The target is a SurA N-terminal domain-containing protein from Staphylococcus aureus.

Target sequence: GAQGSRLPSPDELRRQVLDALIDEKVQLSYARNMGMNVGDAELDSAIENIAAQNQLSLAELRQRMAVDGLDYDRYRTSLREQILVQRLRE

Starting nanobody, numbered sequentially along the chain: QVQLVETGGGLVQPGGSLRLSCTASGFTFSRNAYTWYRQAPGKQRELVAVIDSDGSRTNYTDSVRGRFTISRDNTKNMVYLQMNSLKPEDTAVYYCNVQPNFSWGQGTQVTVSS

Predicted complex (target, then binder):
Amino acid sequence: GAQGSRLPSPDELRRQVLDALIDEKVQLSYARNMGMNVGDAELDSAIENIAAQNQLSLAELRQRMAVDGLDYDRYRTSLREQILVQRLRE
Amino acid sequence: QVQLVETGGGLVQPGGSLRLSCTASGFTFSRNAYTWYRQAPGKQRELVAVIDSDGSRTNYTDSVRGRFTISRDNTKNMVYLQMNSLKPEDTAVYYCNVQPNFSWGQGTQVTVSS
Repeated sequence: GAQGSRLPSPDELRRQVLDALIDEKVQLSYARNMGMNVGDAELDSAIENIAAQNQLSLAELRQRMAVDGLDYDRYRTSLREQILVQRLRE
Repeated sequence: QVQLVETGGGLVQPGGSLRLSCTASGFTFSRNAYTWYRQAPGKQRELVAVIDSDGSRTNYTDSVRGRFTISRDNTKNMVYLQMNSLKPEDTAVYYCNVQPNFSWGQGTQVTVSS
């Protein structure tokens, strides 16, 4: 199959996960050093699109997150970082 | 687009156990969070459990705390929900969700009935 499976040990799995996280941190640092940015207006539009895909307005998405005890500011940060990394990789 | 597929649902007697799996495919940013939600007939979808990107933080709604355990395997892009001591009130369609995408799977039915 396309995945070419092998079964790494538990320690190998942990290391692979950590390496992936480290790589993204370096990618984010590089993107920011190169002056790449996602402004608040662009981020709000992206969140509105995500909310619309879920049949919600932005306000409704925030309210859903508040009811569920999920931090909206952490959500915004995570999405900003995802957009930056996606742009860098393209 | 990330795609999520839930499996492992079924019919079980009160007191029984089930293990749900959620497989994620497509592009996934490793700095993500996975949640399980459930929706019983005639009720609003409610959060059940959440796990952060490295598995270090988990949280549960009060009605399942101590009975359900969320876990993840980042190398396989899989998330699990171990459900023990099942009750009829746990009957619902269970959905996996990933953030920040807020992407959902199709759901898997869990029915707890004697």

All structures and binding effects here are computed predictions, not experimental results.

The first design, Q99L/F102Q, changes two CDR3 residues. Gln99 only grazes the target's Leu70 and Tyr75, while Phe102 rests against Ile50, Asn54 and Leu61 and makes a backbone hydrogen bond to Asn54. The pair scores far below the starting nanobody, which remains the parent. The model cannot place the variant reliably, though glutamine plausibly suits this largely hydrophobic patch poorly.

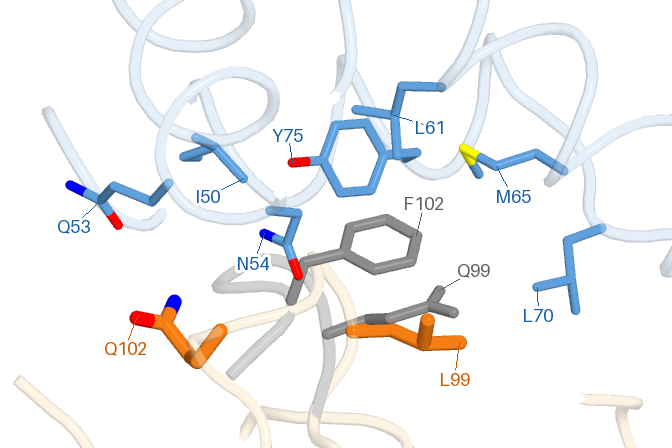
Q99L/F102Q laid onto the parent's pose near target Ile50, Leu61 and Tyr75, with old side chains gray, new ones orange and target residues blue. Throughout, dashed lines are the polar contacts of just the one model drawn; the text follows the consensus of the predictions, so the two can differ.

F29Y/S30R/P100I alters both CDR1 and CDR3. Phe29 lies against target Glu24, Glu81, Gln82 and Val85, and Ser30 hydrogen-bonds to Glu24. Pro100 touches target Tyr75, Ser78, Leu79 and Gln82, with a backbone hydrogen bond to Tyr75. The combination is predicted to weaken binding. No dependable pose emerges, so the cause is unresolved.

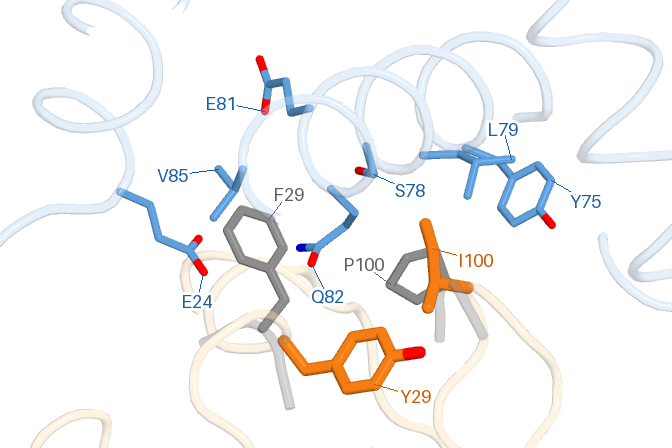
F29Y and P100I with target Glu24, Tyr75, Gln82 and Val85.

F27G/P100V removes the CDR1 ring that touches target Gln86 and replaces the same proline. It scores far below the parent, again with an uncertain pose. Both mutations add backbone freedom, which could unsettle the loops.

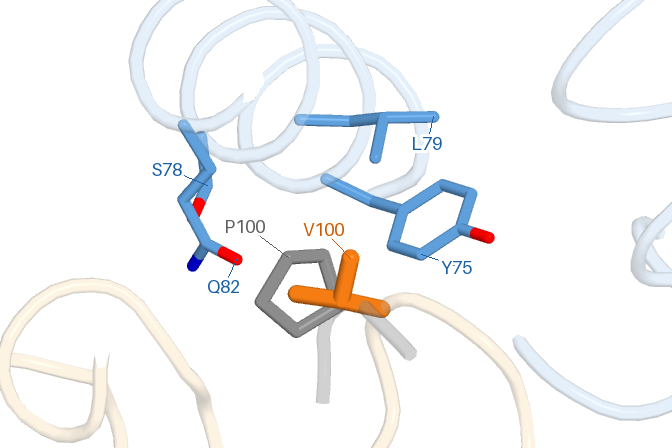
P100V beside target Tyr75, Ser78, Leu79 and Gln82.

T28I/D52Y changes a CDR1 and a CDR2 residue, neither in steady contact with the target. This design is predicted to strengthen binding and becomes the parent. Ile28 merely brushes target Glu24, but Tyr52 lies against Arg74, and the binder's Phe27 and Val50 gain contacts with target Gln82 and Leu70, respectively. An aromatic ring is a good partner for arginine's flat, charged end, although the two mutations are not separated here.

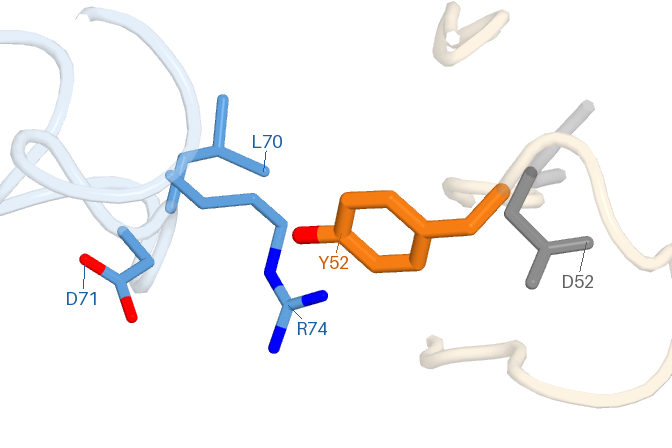
D52Y with target Leu70, Asp71 and Arg74.

A33D puts an acid at a CDR1 position that has no lasting target contact. It scores above the parent and is carried forward. Asp33 forms a salt bridge with target Arg74, and the binder's Ser53 hydrogen-bonds to the same arginine. The new charge pair probably explains the gain, even as Phe102 trades contacts with target Met65 and Tyr75 for one with Asn54.

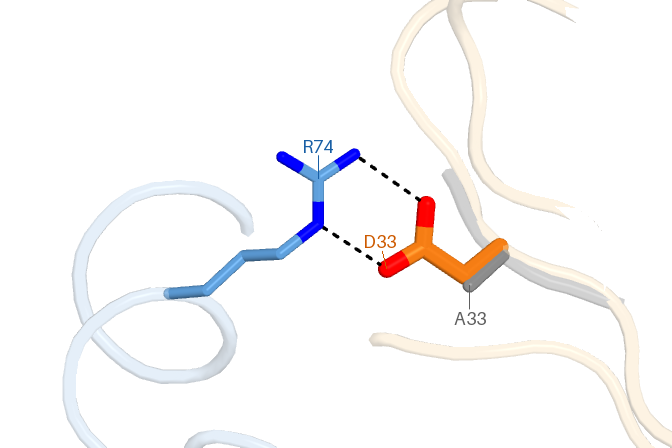
A33D and target Arg74.

In I28T/S56E/Q99E, the outgoing Ile28 grazes target Glu24, Ser56 in CDR2 has no steady partner, and Gln99 now leans on target Tyr75. Binding is predicted to weaken sharply. Without a trustworthy pose, one can only suspect the cost of burying Glu99's charge near target Met65, Leu70 and Tyr75.

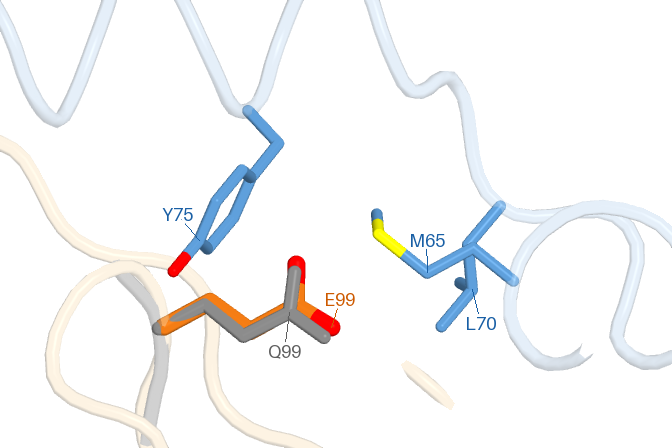
Q99E laid onto the parent's pose near target Met65, Leu70 and Tyr75.

F29R/P100W replaces the ring beside target Glu24 and Val85 and the proline seated among Tyr75, Ser78, Leu79 and Gln82. The design scores far below the parent. Arg29 makes salt bridges to target Glu24 and Glu81 but leaves Val85, while Trp100 touches only Leu70 and Tyr75 and loses the backbone hydrogen bond. The binder's Tyr37, Val50 and Tyr52 also lose contacts, suggesting that the new charge pairs cannot offset a disturbed fit.

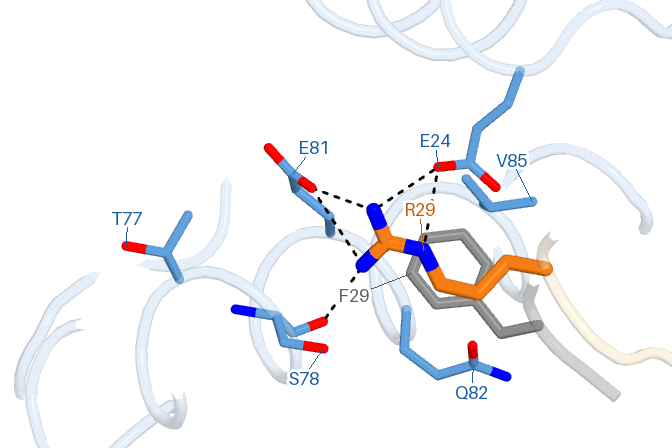
F29R with target Glu24, Glu81, Gln82 and Val85.

Y52R exchanges the ring against target Arg74 for another arginine. The mutation is predicted to weaken binding. Arg52 still touches Arg74, but two positive charges now meet, and repulsion is a likely penalty. The binder also loses Ser53's hydrogen bond to Arg74 and Val50's contact with target Leu70.

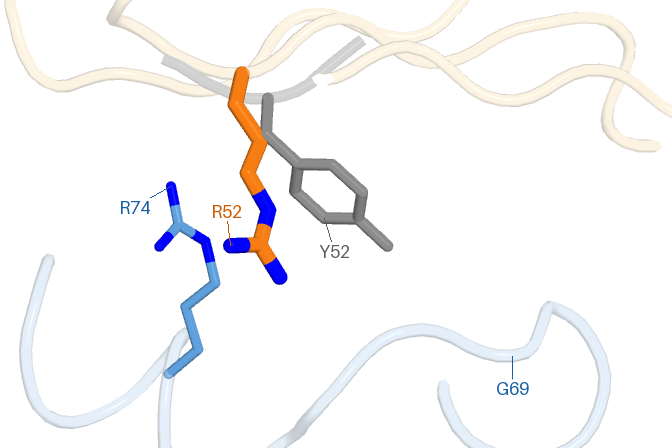
Y52R near target Gly69 and Arg74.

Y52D/F102Y restores the original aspartate in place of that ring and adds a hydroxyl to Phe102, which meets target Ile50, Asn54 and Leu61. It scores below the parent. Asp52 finds no steady partner, and Tyr102 keeps its neighbors but loses the backbone hydrogen bond to Asn54. Either loss could matter.

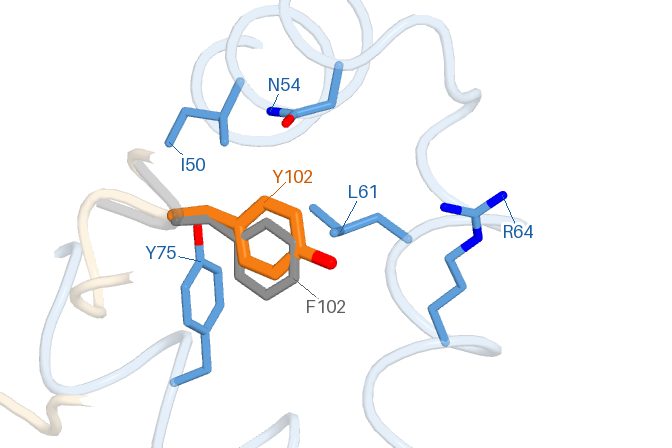
F102Y among target Ile50, Asn54 and Leu61, with the parent laid onto the new pose.

R57Y/N101W/F102L involves three different settings. Arg57 in CDR2 sits near the like charge of target Arg74, Asn101 in CDR3 scarcely reaches target Ile50 and Gln82, and Phe102 covers the Ile50 and Leu61 patch. Together they are predicted to strengthen binding, giving a new parent. Trp101 contacts target Ile50, Leu79 and Gln82 and hydrogen-bonds to Gln82, Leu102 meets Ile50, Leu61 and Tyr75, and Tyr57 has no steady contact. In CDR1, Asn32 gains a hydrogen bond to target Gln82, and Arg31 moves its salt bridge from Glu81 to Glu24. Fuller hydrophobic burial and relief of repulsion may both contribute.

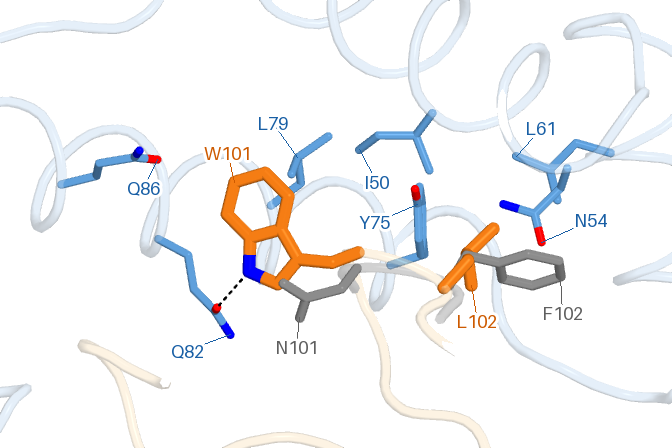
N101W and F102L with target Ile50, Leu61, Tyr75, Leu79 and Gln82.

P100R/L102F replaces the proline at target Tyr75 and Leu79, along with the leucine touching Ile50, Leu61 and Tyr75. The result scores far below the parent. Arg100 keeps the backbone hydrogen bond but no longer lies against Tyr75 or Leu79. Phe102 recovers its bond to target Asn54 and reaches Met65, yet leaves Ile50 and Tyr75. Poorer hydrophobic packing is a plausible cause.

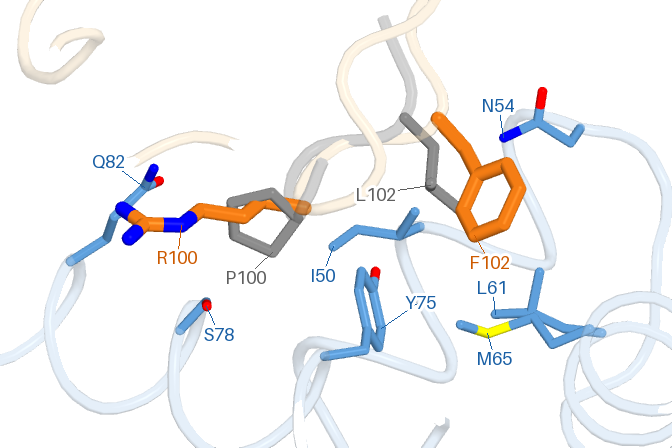
P100R and L102F with target Asn54, Leu61, Met65, Tyr75 and Ser78.

Y52E offers target Arg74 an opposite charge in place of the tyrosine ring. Binding is predicted to weaken, although Glu52 touches Arg74 and forms a salt bridge with it. Since designs with arginine, aspartate or glutamate here all trail tyrosine, the broad aromatic face seems more useful than a charge, perhaps because the binder's Asp33 already supplies one.

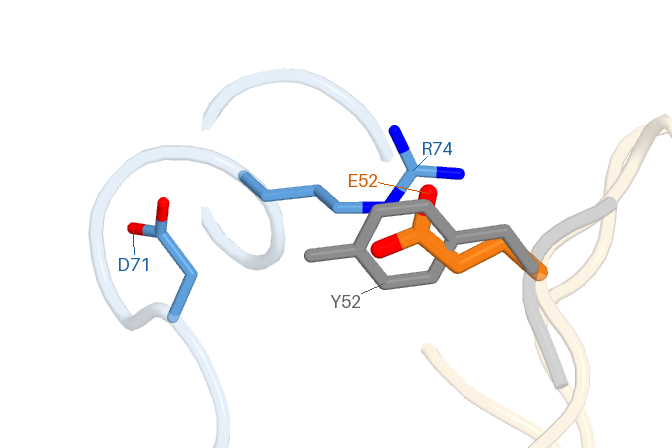
Y52E near target Asp71 and Arg74.

N32R/V50R puts arginines in place of Asn32, which hydrogen-bonds to target Gln82, and Val50, the CDR2 residue against target Leu70. This design falls far below the parent in score. Arg32 retains the bond, and Arg50 keeps Leu70 while bonding to the backbone of target Gly69. However, the binder's Thr35, Trp101 and Leu102 lose contact with target Leu70, Leu79 and Tyr75, respectively, so the longer side chains may push the surfaces apart.

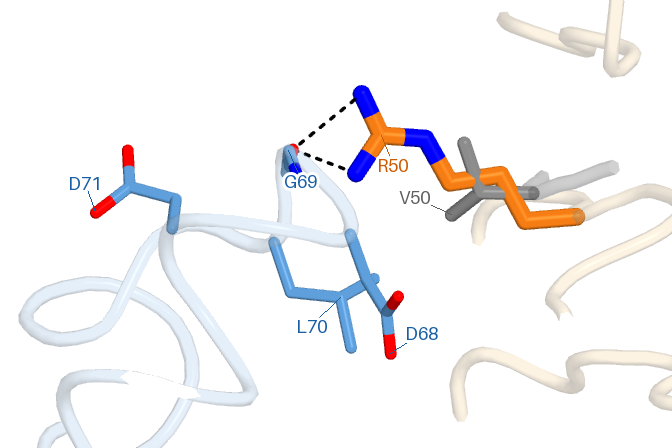
V50R beside target Asp68, Gly69, Leu70 and Asp71.

N32S/P100G shrinks both the asparagine bonded to target Gln82 and the proline nestled against Tyr75 through Gln82. It is predicted to weaken binding greatly. Ser32 only skims Gln82, Gly100 only skims Tyr75, and both hydrogen bonds vanish, as does Arg31's salt bridge to target Glu24. The smaller residues probably leave gaps, and glycine may also loosen CDR3.

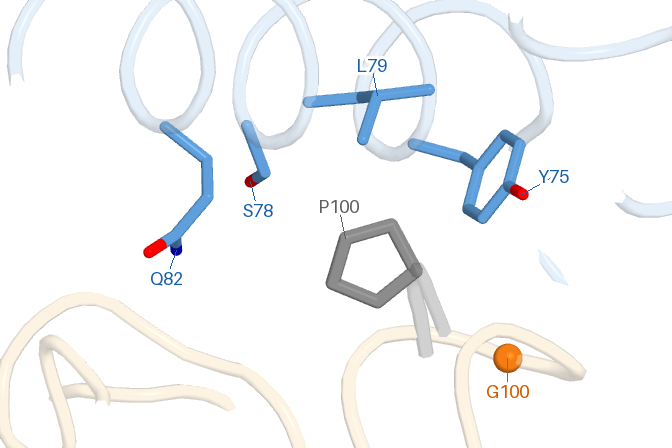
P100G with target Tyr75, Ser78, Leu79 and Gln82.

Q99Y/P100V changes two CDR3 neighbors that both touch target Tyr75. The pair scores well below the parent, a large drop. Tyr99 reaches target Met65, Leu70 and Tyr75 and bonds to the Asp71 backbone. Val100 keeps its backbone hydrogen bond but loses packing against Tyr75 and Gln82, and Trp101 loses its bond to Gln82. The added contacts may come at the expense of the loop's seating.

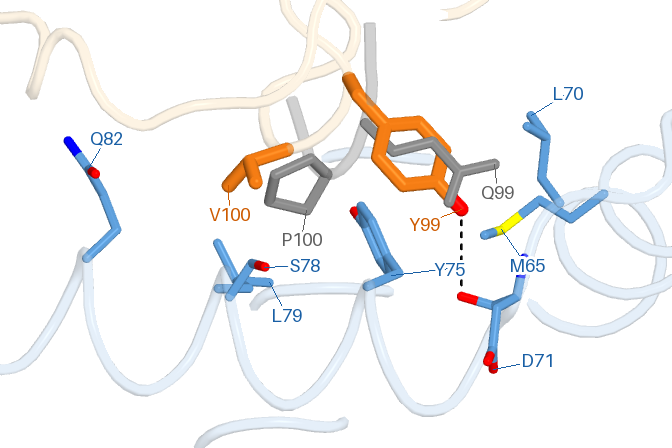
Q99Y and P100V with target Met65, Leu70, Asp71, Tyr75 and Leu79.

F27D/R31S returns to CDR1, where Phe27 by now has no steady target contact and Arg31 forms a salt bridge with target Glu24. The design is predicted to strengthen binding and takes over as parent. Ser31 hydrogen-bonds to both Glu24 and Gln82 of the target, while Asp27 lightly touches Gln86. Phe29 gains target Arg89 and Trp101 gains Ile83, suggesting that the smaller residues together let the loops settle closer.

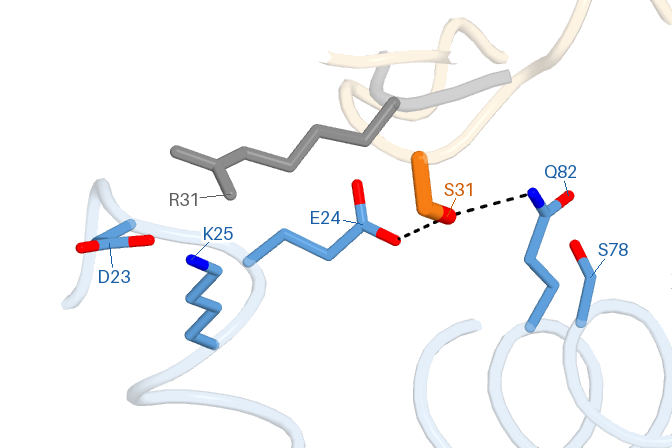
R31S with target Glu24, Ser78 and Gln82.

N32G removes the CDR1 side chain that hydrogen-bonds to target Gln82. It scores below the parent. Gly32 makes no steady contact, Phe29 slips from target Val85 and Arg89, and Ser30 loses its backbone bond to target Glu24. Asn32 therefore appears both to bind the target and to hold CDR1 in place.

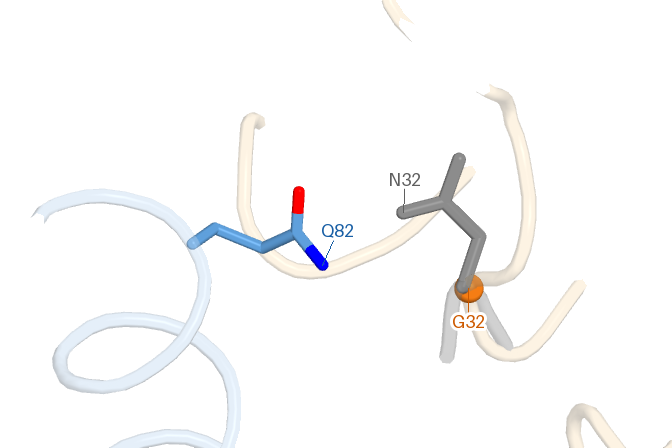
N32G and target Gln82.

The best design overall carries F27D/T28I/R31S/A33D/D52Y/R57Y/N101W/F102L. It scores far above the starting nanobody, and its interface is predicted with confidence.

Its sequence: QVQLVETGGGLVQPGGSLRLSCTASGDIFSSNDYTWYRQAPGKQRELVAVIYSDGSYTNYTDSVRGRFTISRDNTKNMVYLQMNSLKPEDTAVYYCNVQPWLSWGQGTQVTVSS

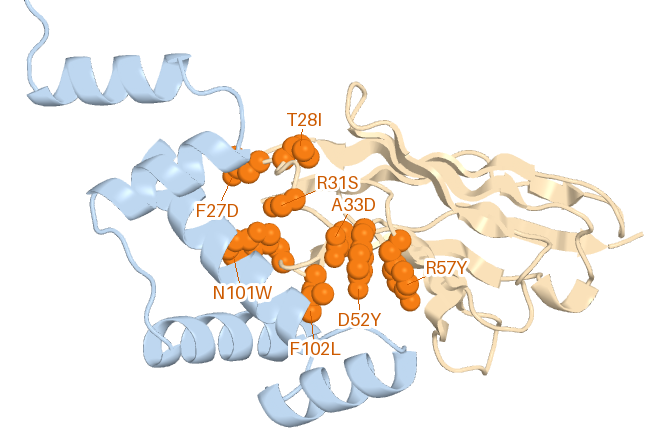
The final complex, with the target pale blue, the binder pale orange and side chains that differ from the start as orange spheres.

The predictions favor a CDR3 that fills the hydrophobic surface formed by target Ile50, Leu61, Tyr75, Leu79 and Ile83, using a compact, rigid Pro100, a large aromatic Trp101 and an aliphatic Leu102. Every design replacing Pro100 scores lower, though each also carries another mutation. Target Arg74 is best met by an acid at binder position 33 and an aromatic ring at 52. In CDR1, Phe29 covers target Val85 and Arg89, while the small polar Ser30, Ser31 and Asn32 supply hydrogen bonds to target Glu24 and Gln82. The binder's Tyr37, Leu47 and Val50 hold the target loop at Asp68 and Leu70, and Trp104 bonds to target Asn54.

The modelled results argue against a charge at binder position 52 or glycine at 32 and, less directly, against replacing Gln99 or putting arginine at 32 and 50. They also caution against adding a salt bridge or hydrogen bond at the cost of existing packing.